Scientist: The target is an actinomycete histone deacetylase, possibly a single domain: MTVERVWYAAYGSNLFEKRFTYYRAGGNPPGTPRLYGGFRDPTPPARNCPLSLPGCVYFAGQSPVWSGGVAFYAHRPPPGWPVGAAARGYLLTVGQFSDLMAQEMHRQPGHGPVFDPEEVVRRGSLHLGDGHYETLWHVDDVDGIPVLTFTAPDSPLTVDLTKPSARYLSMLAGGLGESHGWPPDRILHYLSDLPGVRDFWDPEELRTVVDGRSLTGQSPDRPQPSNGPSR

The starting nanobody, numbered sequentially along its chain, is: QVQLVESGGGLVQPGGSLRLSCVDSRSTAVILIRNWYRQAPGKERELVAALISGRDPEYADSVKGRFTISRDNAKNTVYLQMRDLKPEDTAVYYCNLRDPLTGEGSPWGQGTQVTVSS

The two are predicted to dock like this:
Amino acid sequence: MTVERVWYAAYGSNLFEKRFTYYRAGGNPPGTPRLYGGFRDPTPPARNCPLSLPGCVYFAGQSPVWSGGVAFYAHRPPPGWPVGAAARGYLLTVGQFSDLMAQEMHRQPGHGPVFDPEEVVRRGSLHLGDGHYETLWHVDDVDGIPVLTFTAPDSPLTVDLTKPSARYLSMLAGGLGESHGWPPDRILHYLSDLPGVRDFWDPEELRTVVDGRSLTGQSPDRPQPSNGPSR
Amino acid sequence: QVQLVESGGGLVQPGGSLRLSCVDSRSTAVILIRNWYRQAPGKERELVAALISGRDPEYADSVKGRFTISRDNAKNTVYLQMRDLKPEDTAVYYCNLRDPLTGEGSPWGQGTQVTVSS
Repeated sequence: MTVERVWYAAYGSNLFEKRFTYYRAGGNPPGTPRLYGGFRDPTPPARNCPLSLPGCVYFAGQSPVWSGGVAFYAHRPPPGWPVGAAARGYLLTVGQFSDLMAQEMHRQPGHGPVFDPEEVVRRGSLHLGDGHYETLWHVDDVDGIPVLTFTAPDSPLTVDLTKPSARYLSMLAGGLGESHGWPPDRILHYLSDLPGVRDFWDPEELRTVVDGRSLTGQSPDRPQPSNGPSR
Repeated sequence: QVQLVESGGGLVQPGGSLRLSCVDSRSTAVILIRNWYRQAPGKERELVAALISGRDPEYADSVKGRFTISRDNAKNTVYLQMRDLKPEDTAVYYCNLRDPLTGEGSPWGQGTQVTVSS
């Protein structure tokens, strides 16, 4: 059987649908020089739903734009890390998924990685290239359709955890509210336990960021980094 | 939301084998941890095996090396292959899907009876 559709599981900035829409439909977000090419087929996903992933979101790297760590997904979290990651599933064609990956690599639609979804399912993971979000995981199936996400390599998982900025966490809080319908206390509970946040954030300071997300919420007309699932 | 149907139980002699099946007949499932539990008369329900895609399966010490959990993605079916069955394996067996984010399990089904006796 040929796999024609996949669930894209977004665990970072694409939790926020307006952010994902620039990858799908194209355009130039205000305040950024980047023009997104969009998908060759810009049809909105037939389905869009919250997902629970069996791994863990953690924060690492250093983003000059966000001034801190950005989100990654560990499908096989180390001992002592929490288990469970909030994500948003977008039902895409394989071609749309490839166009998403192309834009993560600053390429035109149609010039994304060529991969076989059945191979990803058979192997569990697949390294697609030299980029920082180019390890593809099959995390499960929903309605008989593979759920895929992409992140950093984990063989081995070597990570120096870093502190995500207040601005970045505020954006994630907004996305979690939109995608999962979570109230602030639930969002706070989730973020507080994540590696990078639990290590570096004071709980009351984090509460202030989460409680204030609607006042500092991002819109397409404000400058913000162009990221895949979690740059 | 999730509706699970277990099957494949029966009466078997010690040393015998059975393969249990669990079919998910509903289409609204989030990504879930797939588990087999069992409950012997007068005892609490206990975890037997757990399967997460891309990880090694986990087993209770009492069944390790004898039982194998697996899935068939095309049939949306989880299996428990039981070998070298012993009288202490006699129980009702249940499959359960657990949300990794909340820890919440799916509603319990009817289960399937496994009886190991001579």

Where do they meet?

Colleague: Mainly along target strands around S52 and D140, with neighboring loops and helix residue Y190. Every structure and binding outcome here is computed; nothing is measured.

Scientist: Binder D56, in CDR2, has no steady target contact. Is D56E an upgrade?

Colleague: No, it's a predicted sideways move. Glutamate finds no partner either, so the start remains our baseline.

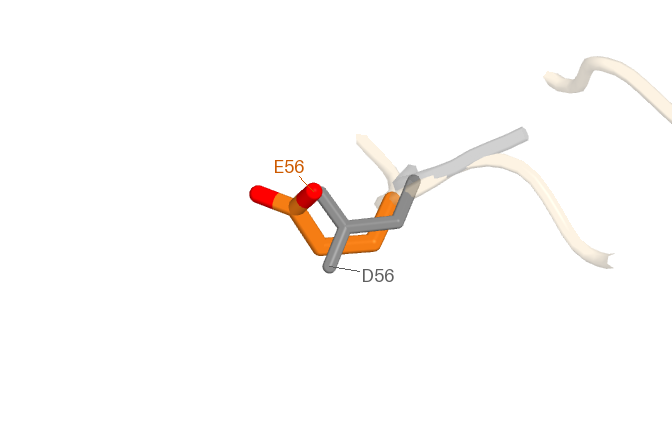
D56E, with the old side chain gray and the new orange; target residues, blue elsewhere, are too distant to draw. In every panel, a dashed line is a polar contact in that particular model; the text follows the consensus of the predictions, so the two can differ.

Scientist: In CDR1, I31 rests against target D140 and V147, while CDR3's D99 hydrogen-bonds to target S52. Does I31V+D99N retain, exceed or fall short of baseline binding?

Colleague: It's predicted to retain it, and isn't kept. Valine meets target V139 and D140, and asparagine preserves the hydrogen bond, which apparently needs no charge.

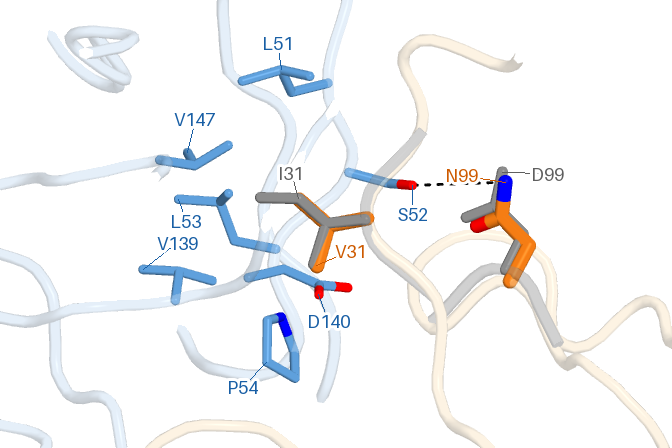
I31V+D99N beside target S52, V139 and D140.

Scientist: CDR2's R55 hydrogen-bonds to the target backbone at P54 and H75. Changing it alongside I31, does I31Q+R55M hold the target more firmly?

Colleague: No, far less firmly in the prediction, with no reliable pose. Added polarity at 31 or lost hydrogen bonding at 55 could be responsible.

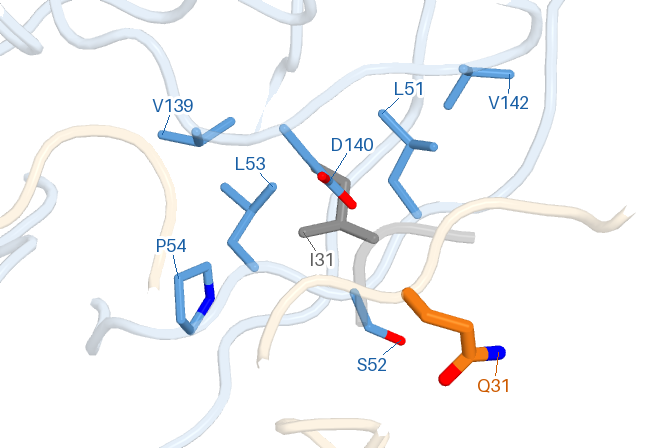
I31Q near target L53, V139 and D140.

Scientist: Binder A29 grazes target V142, and binder G54 grazes target H75 and R76. Is A29G+G54R an upgrade?

Colleague: Yes, a predicted upgrade, and the new baseline. R54 lies against target H138 and forms a salt bridge with D141, while G29 hardly engages. CDR2 rearranges, losing contacts with target P54 as R55 reaches target V121 and G124. Arginine plausibly suits this acidic strand, though neither mutation is isolated.

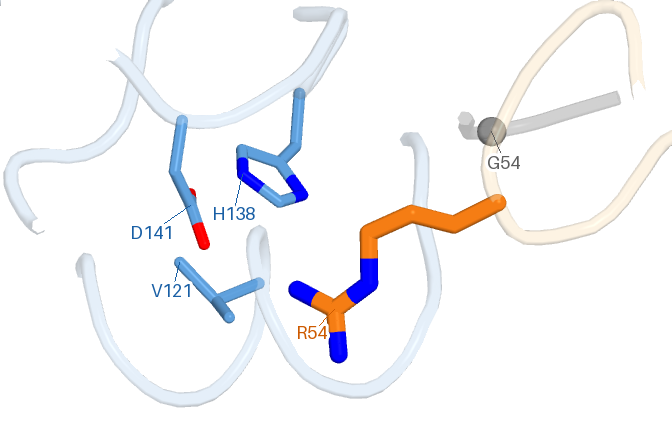
G54R near target V121, H138 and D141, with the old binder overlaid on the new pose.

Scientist: Binder I31 now touches target D140, V142 and V147. Does I31V alone retain baseline binding?

Colleague: It's predicted to fall short. Valine keeps only D140, suggesting isoleucine's extra carbon matters in this pose, although the earlier pairing tolerates its removal.

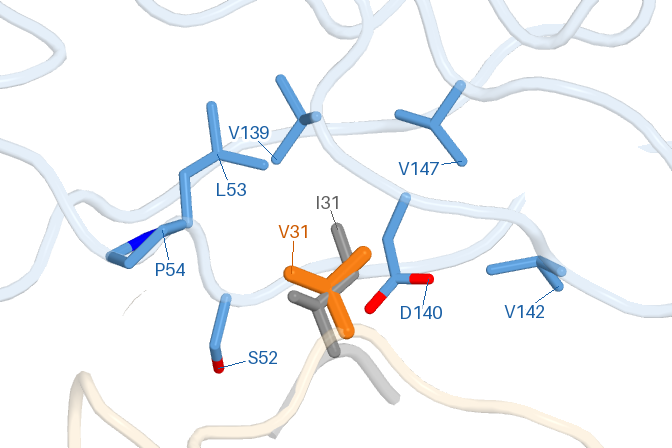
I31V beside target D140, V142 and V147.

Scientist: Binder R54 contacts target H138 and D141; CDR3's P100 covers target S52, L53 and P54. Does R54H+P100R bind more firmly?

Colleague: No, about as firmly, as modelled, so the baseline stands. H54 hydrogen-bonds to target D140, and R100 meets target V83. New CDR2 contacts may offset the lost salt bridge between framework R71 and target D140.

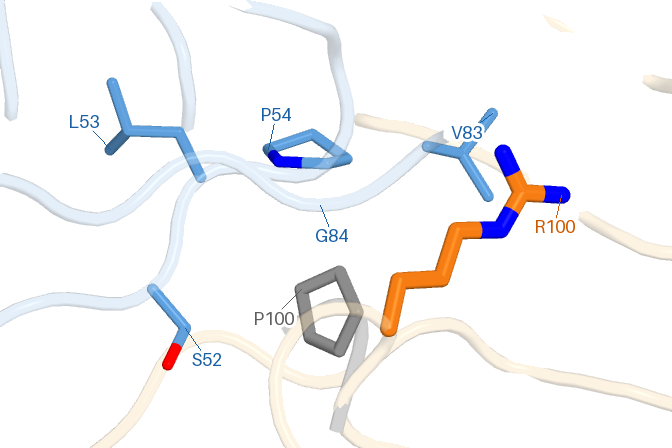
P100R near target P54 and V83.

Scientist: Binder S53 hydrogen-bonds to target H75, and binder R55 contacts target V121 and G124. Is S53F+R55K an upgrade?

Colleague: No, a large predicted downgrade. F53 still bonds to H75 and spreads over target H138 through D140, but K55 only skims the target and binder R54 loses its salt bridge. Added bulk seemingly can't replace those polar contacts.

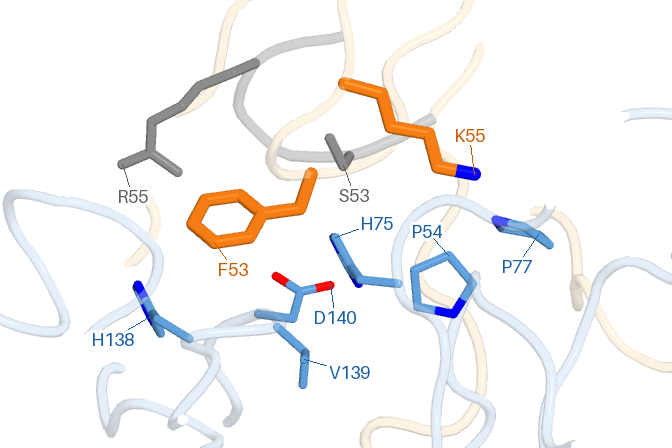
S53F+R55K near target H75 and D140, with the old binder overlaid on the new pose.

Scientist: Binder D56 now forms a salt bridge with target R76. Does D56E retain, exceed or fall short of this baseline?

Colleague: It exceeds it in predicted binding and is carried forward. E56 has no steady contact, and binder R54's salt bridge disappears, but binder I31 and I52 gain packing against target P54, and I31 also against V139. The contacts don't clearly explain the gain; given the earlier neutral result, it seems to depend on context.

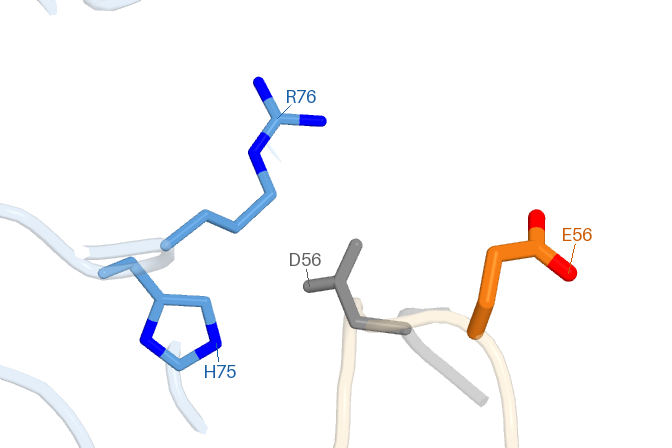
D56E near target H75 and R76.

Scientist: Binder V30 brushes target S52, while I31 nestles among target L53, P54, V139, D140 and V147. Does V30I+I31V hold more firmly?

Colleague: No, less firmly by prediction. I30 stays peripheral. V31 gains a backbone hydrogen bond with target S52 but packs against only P54 and D140, probably underfilling that largely hydrophobic patch.

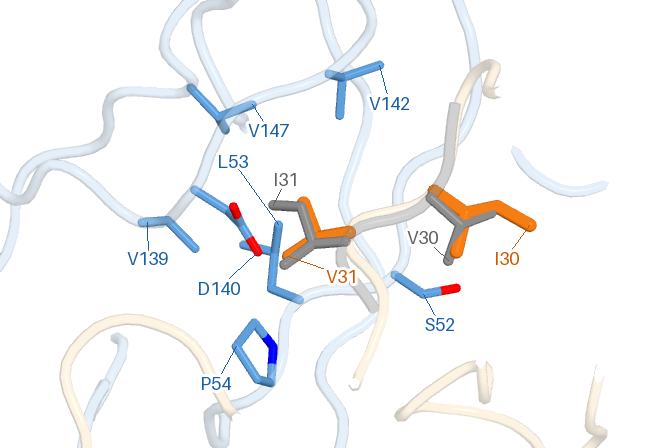
V30I+I31V beside target S52, P54 and D140.

Scientist: In CDR1, S27 hydrogen-bonds to target D143, and G29 skims target P50, L51 and V142. Is S27N+G29R an upgrade?

Colleague: No, a predicted downgrade. Neither new residue engages steadily, so the lost hydrogen bond apparently goes uncompensated.

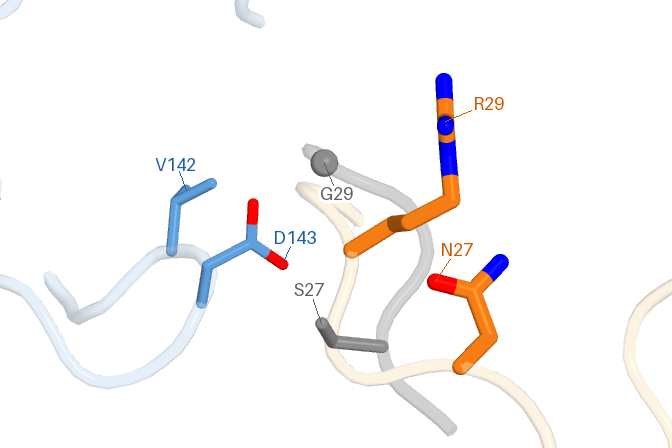
S27N+G29R near target V142 and D143.

Scientist: Also in CDR1, T28 has no steady partner and L32 just reaches target D140. Does T28F+L32Y retain, exceed or fall short of baseline binding?

Colleague: It's predicted to exceed it, becoming the baseline. F28 settles against target W7, R47, C49, V142 and D143, while Y32 has no lasting contact. Binder G29 and V30 engage target S52, though framework R71 loses its salt bridge. The ring covering a partly hydrophobic patch is a plausible cause, but the pair shares the credit.

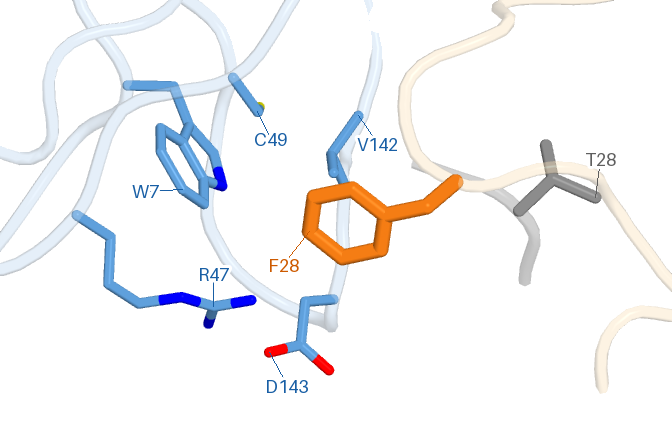
T28F beside target W7, R47, C49, V142 and D143.

Scientist: Binder S53 contacts target H75, V139 and D140. CDR3's L101 sits among target S52, G84 through A86, W182 and Y190, its backbone bonding to R186. Does S53L+L101F bind more firmly?

Colleague: No, far less firmly, as computed. Both keep their packing, but the hydrogen bonds to target V139 and R186 vanish. Leucine lacks serine's hydroxyl, and phenylalanine may crowd its site; either could matter.

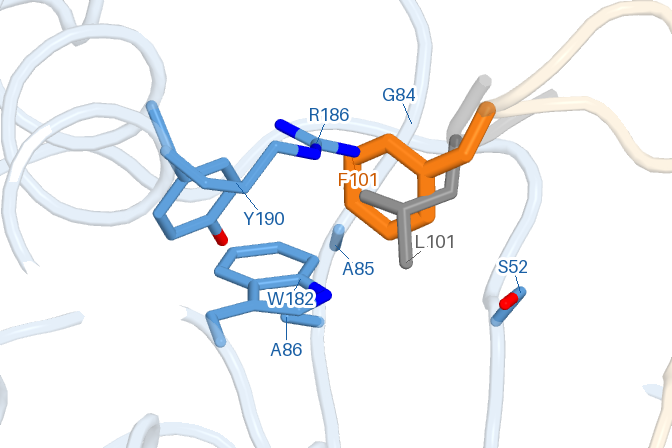
L101F among target A85, W182, R186 and Y190.

Scientist: Binder F28 covers the target's W7 patch, and I31 lies between the target's S52 and D140 strands. Is F28Y+I31N an upgrade?

Colleague: No, a steep predicted downgrade. Y28 loses the patch, N31 touches only target L53 and D140, and CDR1's backbone bonds to target S52 go. Added polarity probably suits one or both sites poorly.

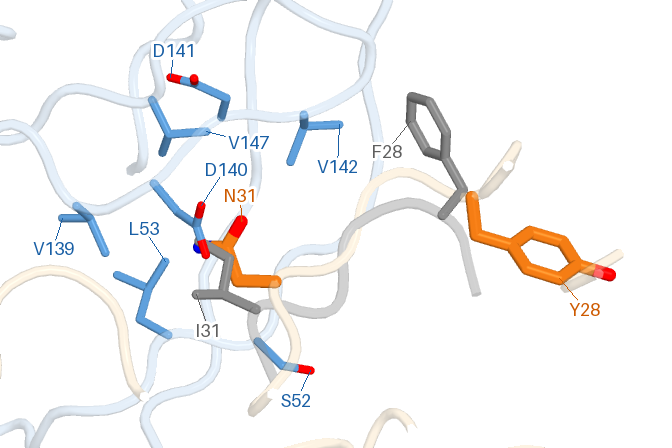
F28Y+I31N near target S52, L53 and D140.

Scientist: Binder R54 now hydrogen-bonds to target V121 and H138 and leans on G124. Does R54D retain baseline binding?

Colleague: It's predicted to fall far short. Aspartate scarcely reaches H138, and its CDR2 neighbors lose contacts with target H75. Since histidine is tolerated in an earlier pair, the likely trouble is a short, negative side chain near an acidic strand.

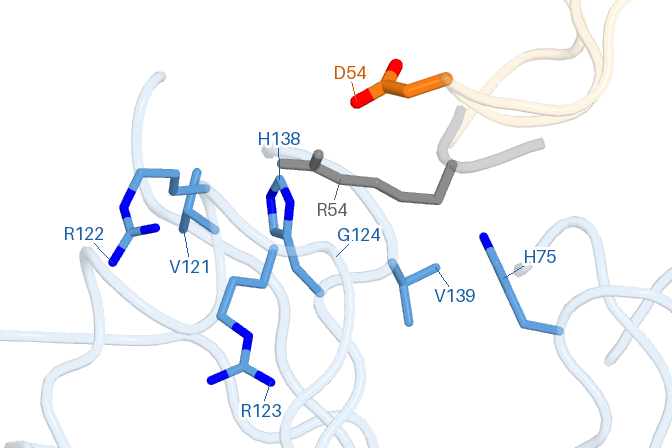
R54D near target V121, G124 and H138.

Scientist: CDR1's I33 grazes target V83, and binder P100 covers target S52 through P54. Does I33L+P100I hold more firmly?

Colleague: No, far less firmly in the model. L33 has no steady partner, I100 touches target P54 and V83, and binder F28 loses much of its patch. Losing proline's rigidity may contribute, but P100R is tolerated in an earlier pair, so the cause is uncertain.

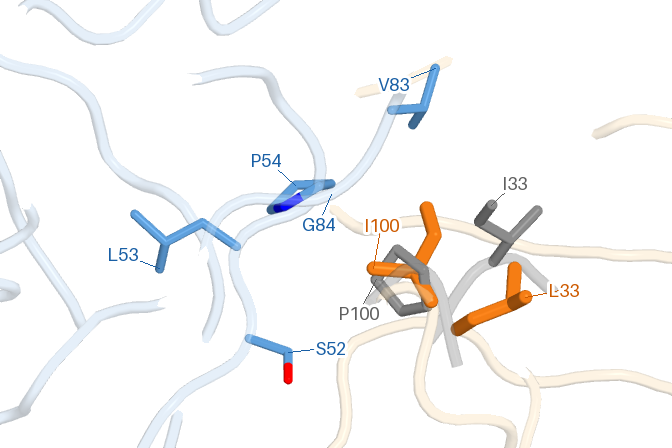
I33L+P100I near target S52, P54 and V83.

Scientist: Which design comes out best?

Colleague: The one carrying T28F+A29G+L32Y+G54R+D56E, with a confidently modelled interface and far better predicted binding than the start: QVQLVESGGGLVQPGGSLRLSCVDSRSFGVIYIRNWYRQAPGKERELVAALISRREPEYADSVKGRFTISRDNAKNTVYLQMRDLKPEDTAVYYCNLRDPLTGEGSPWGQGTQVTVSS

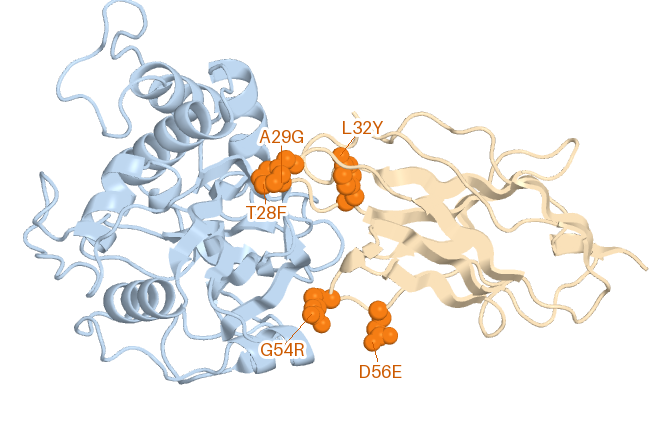
The final complex, target pale blue and binder pale orange, with changed side chains as orange spheres.

Scientist: So what does this target want?

Colleague: The predictions favor a hydrophobic CDR1, with phenylalanine at 28, isoleucine at 31 and backbone pairing to target S52. In CDR2 they favor hydrogen-bond donors: small S53, then long, positive R54 and R55. The best design also keeps binder P100 and L101 for packing, and binder R34, never varied, opposite target D140.

They argue against shortening binder 31 or putting an acid at 54. More tentatively, because the evidence comes from pairs, they disfavor polarity at 28 and 31, extra bulk at 53 and 101, and replacing R55.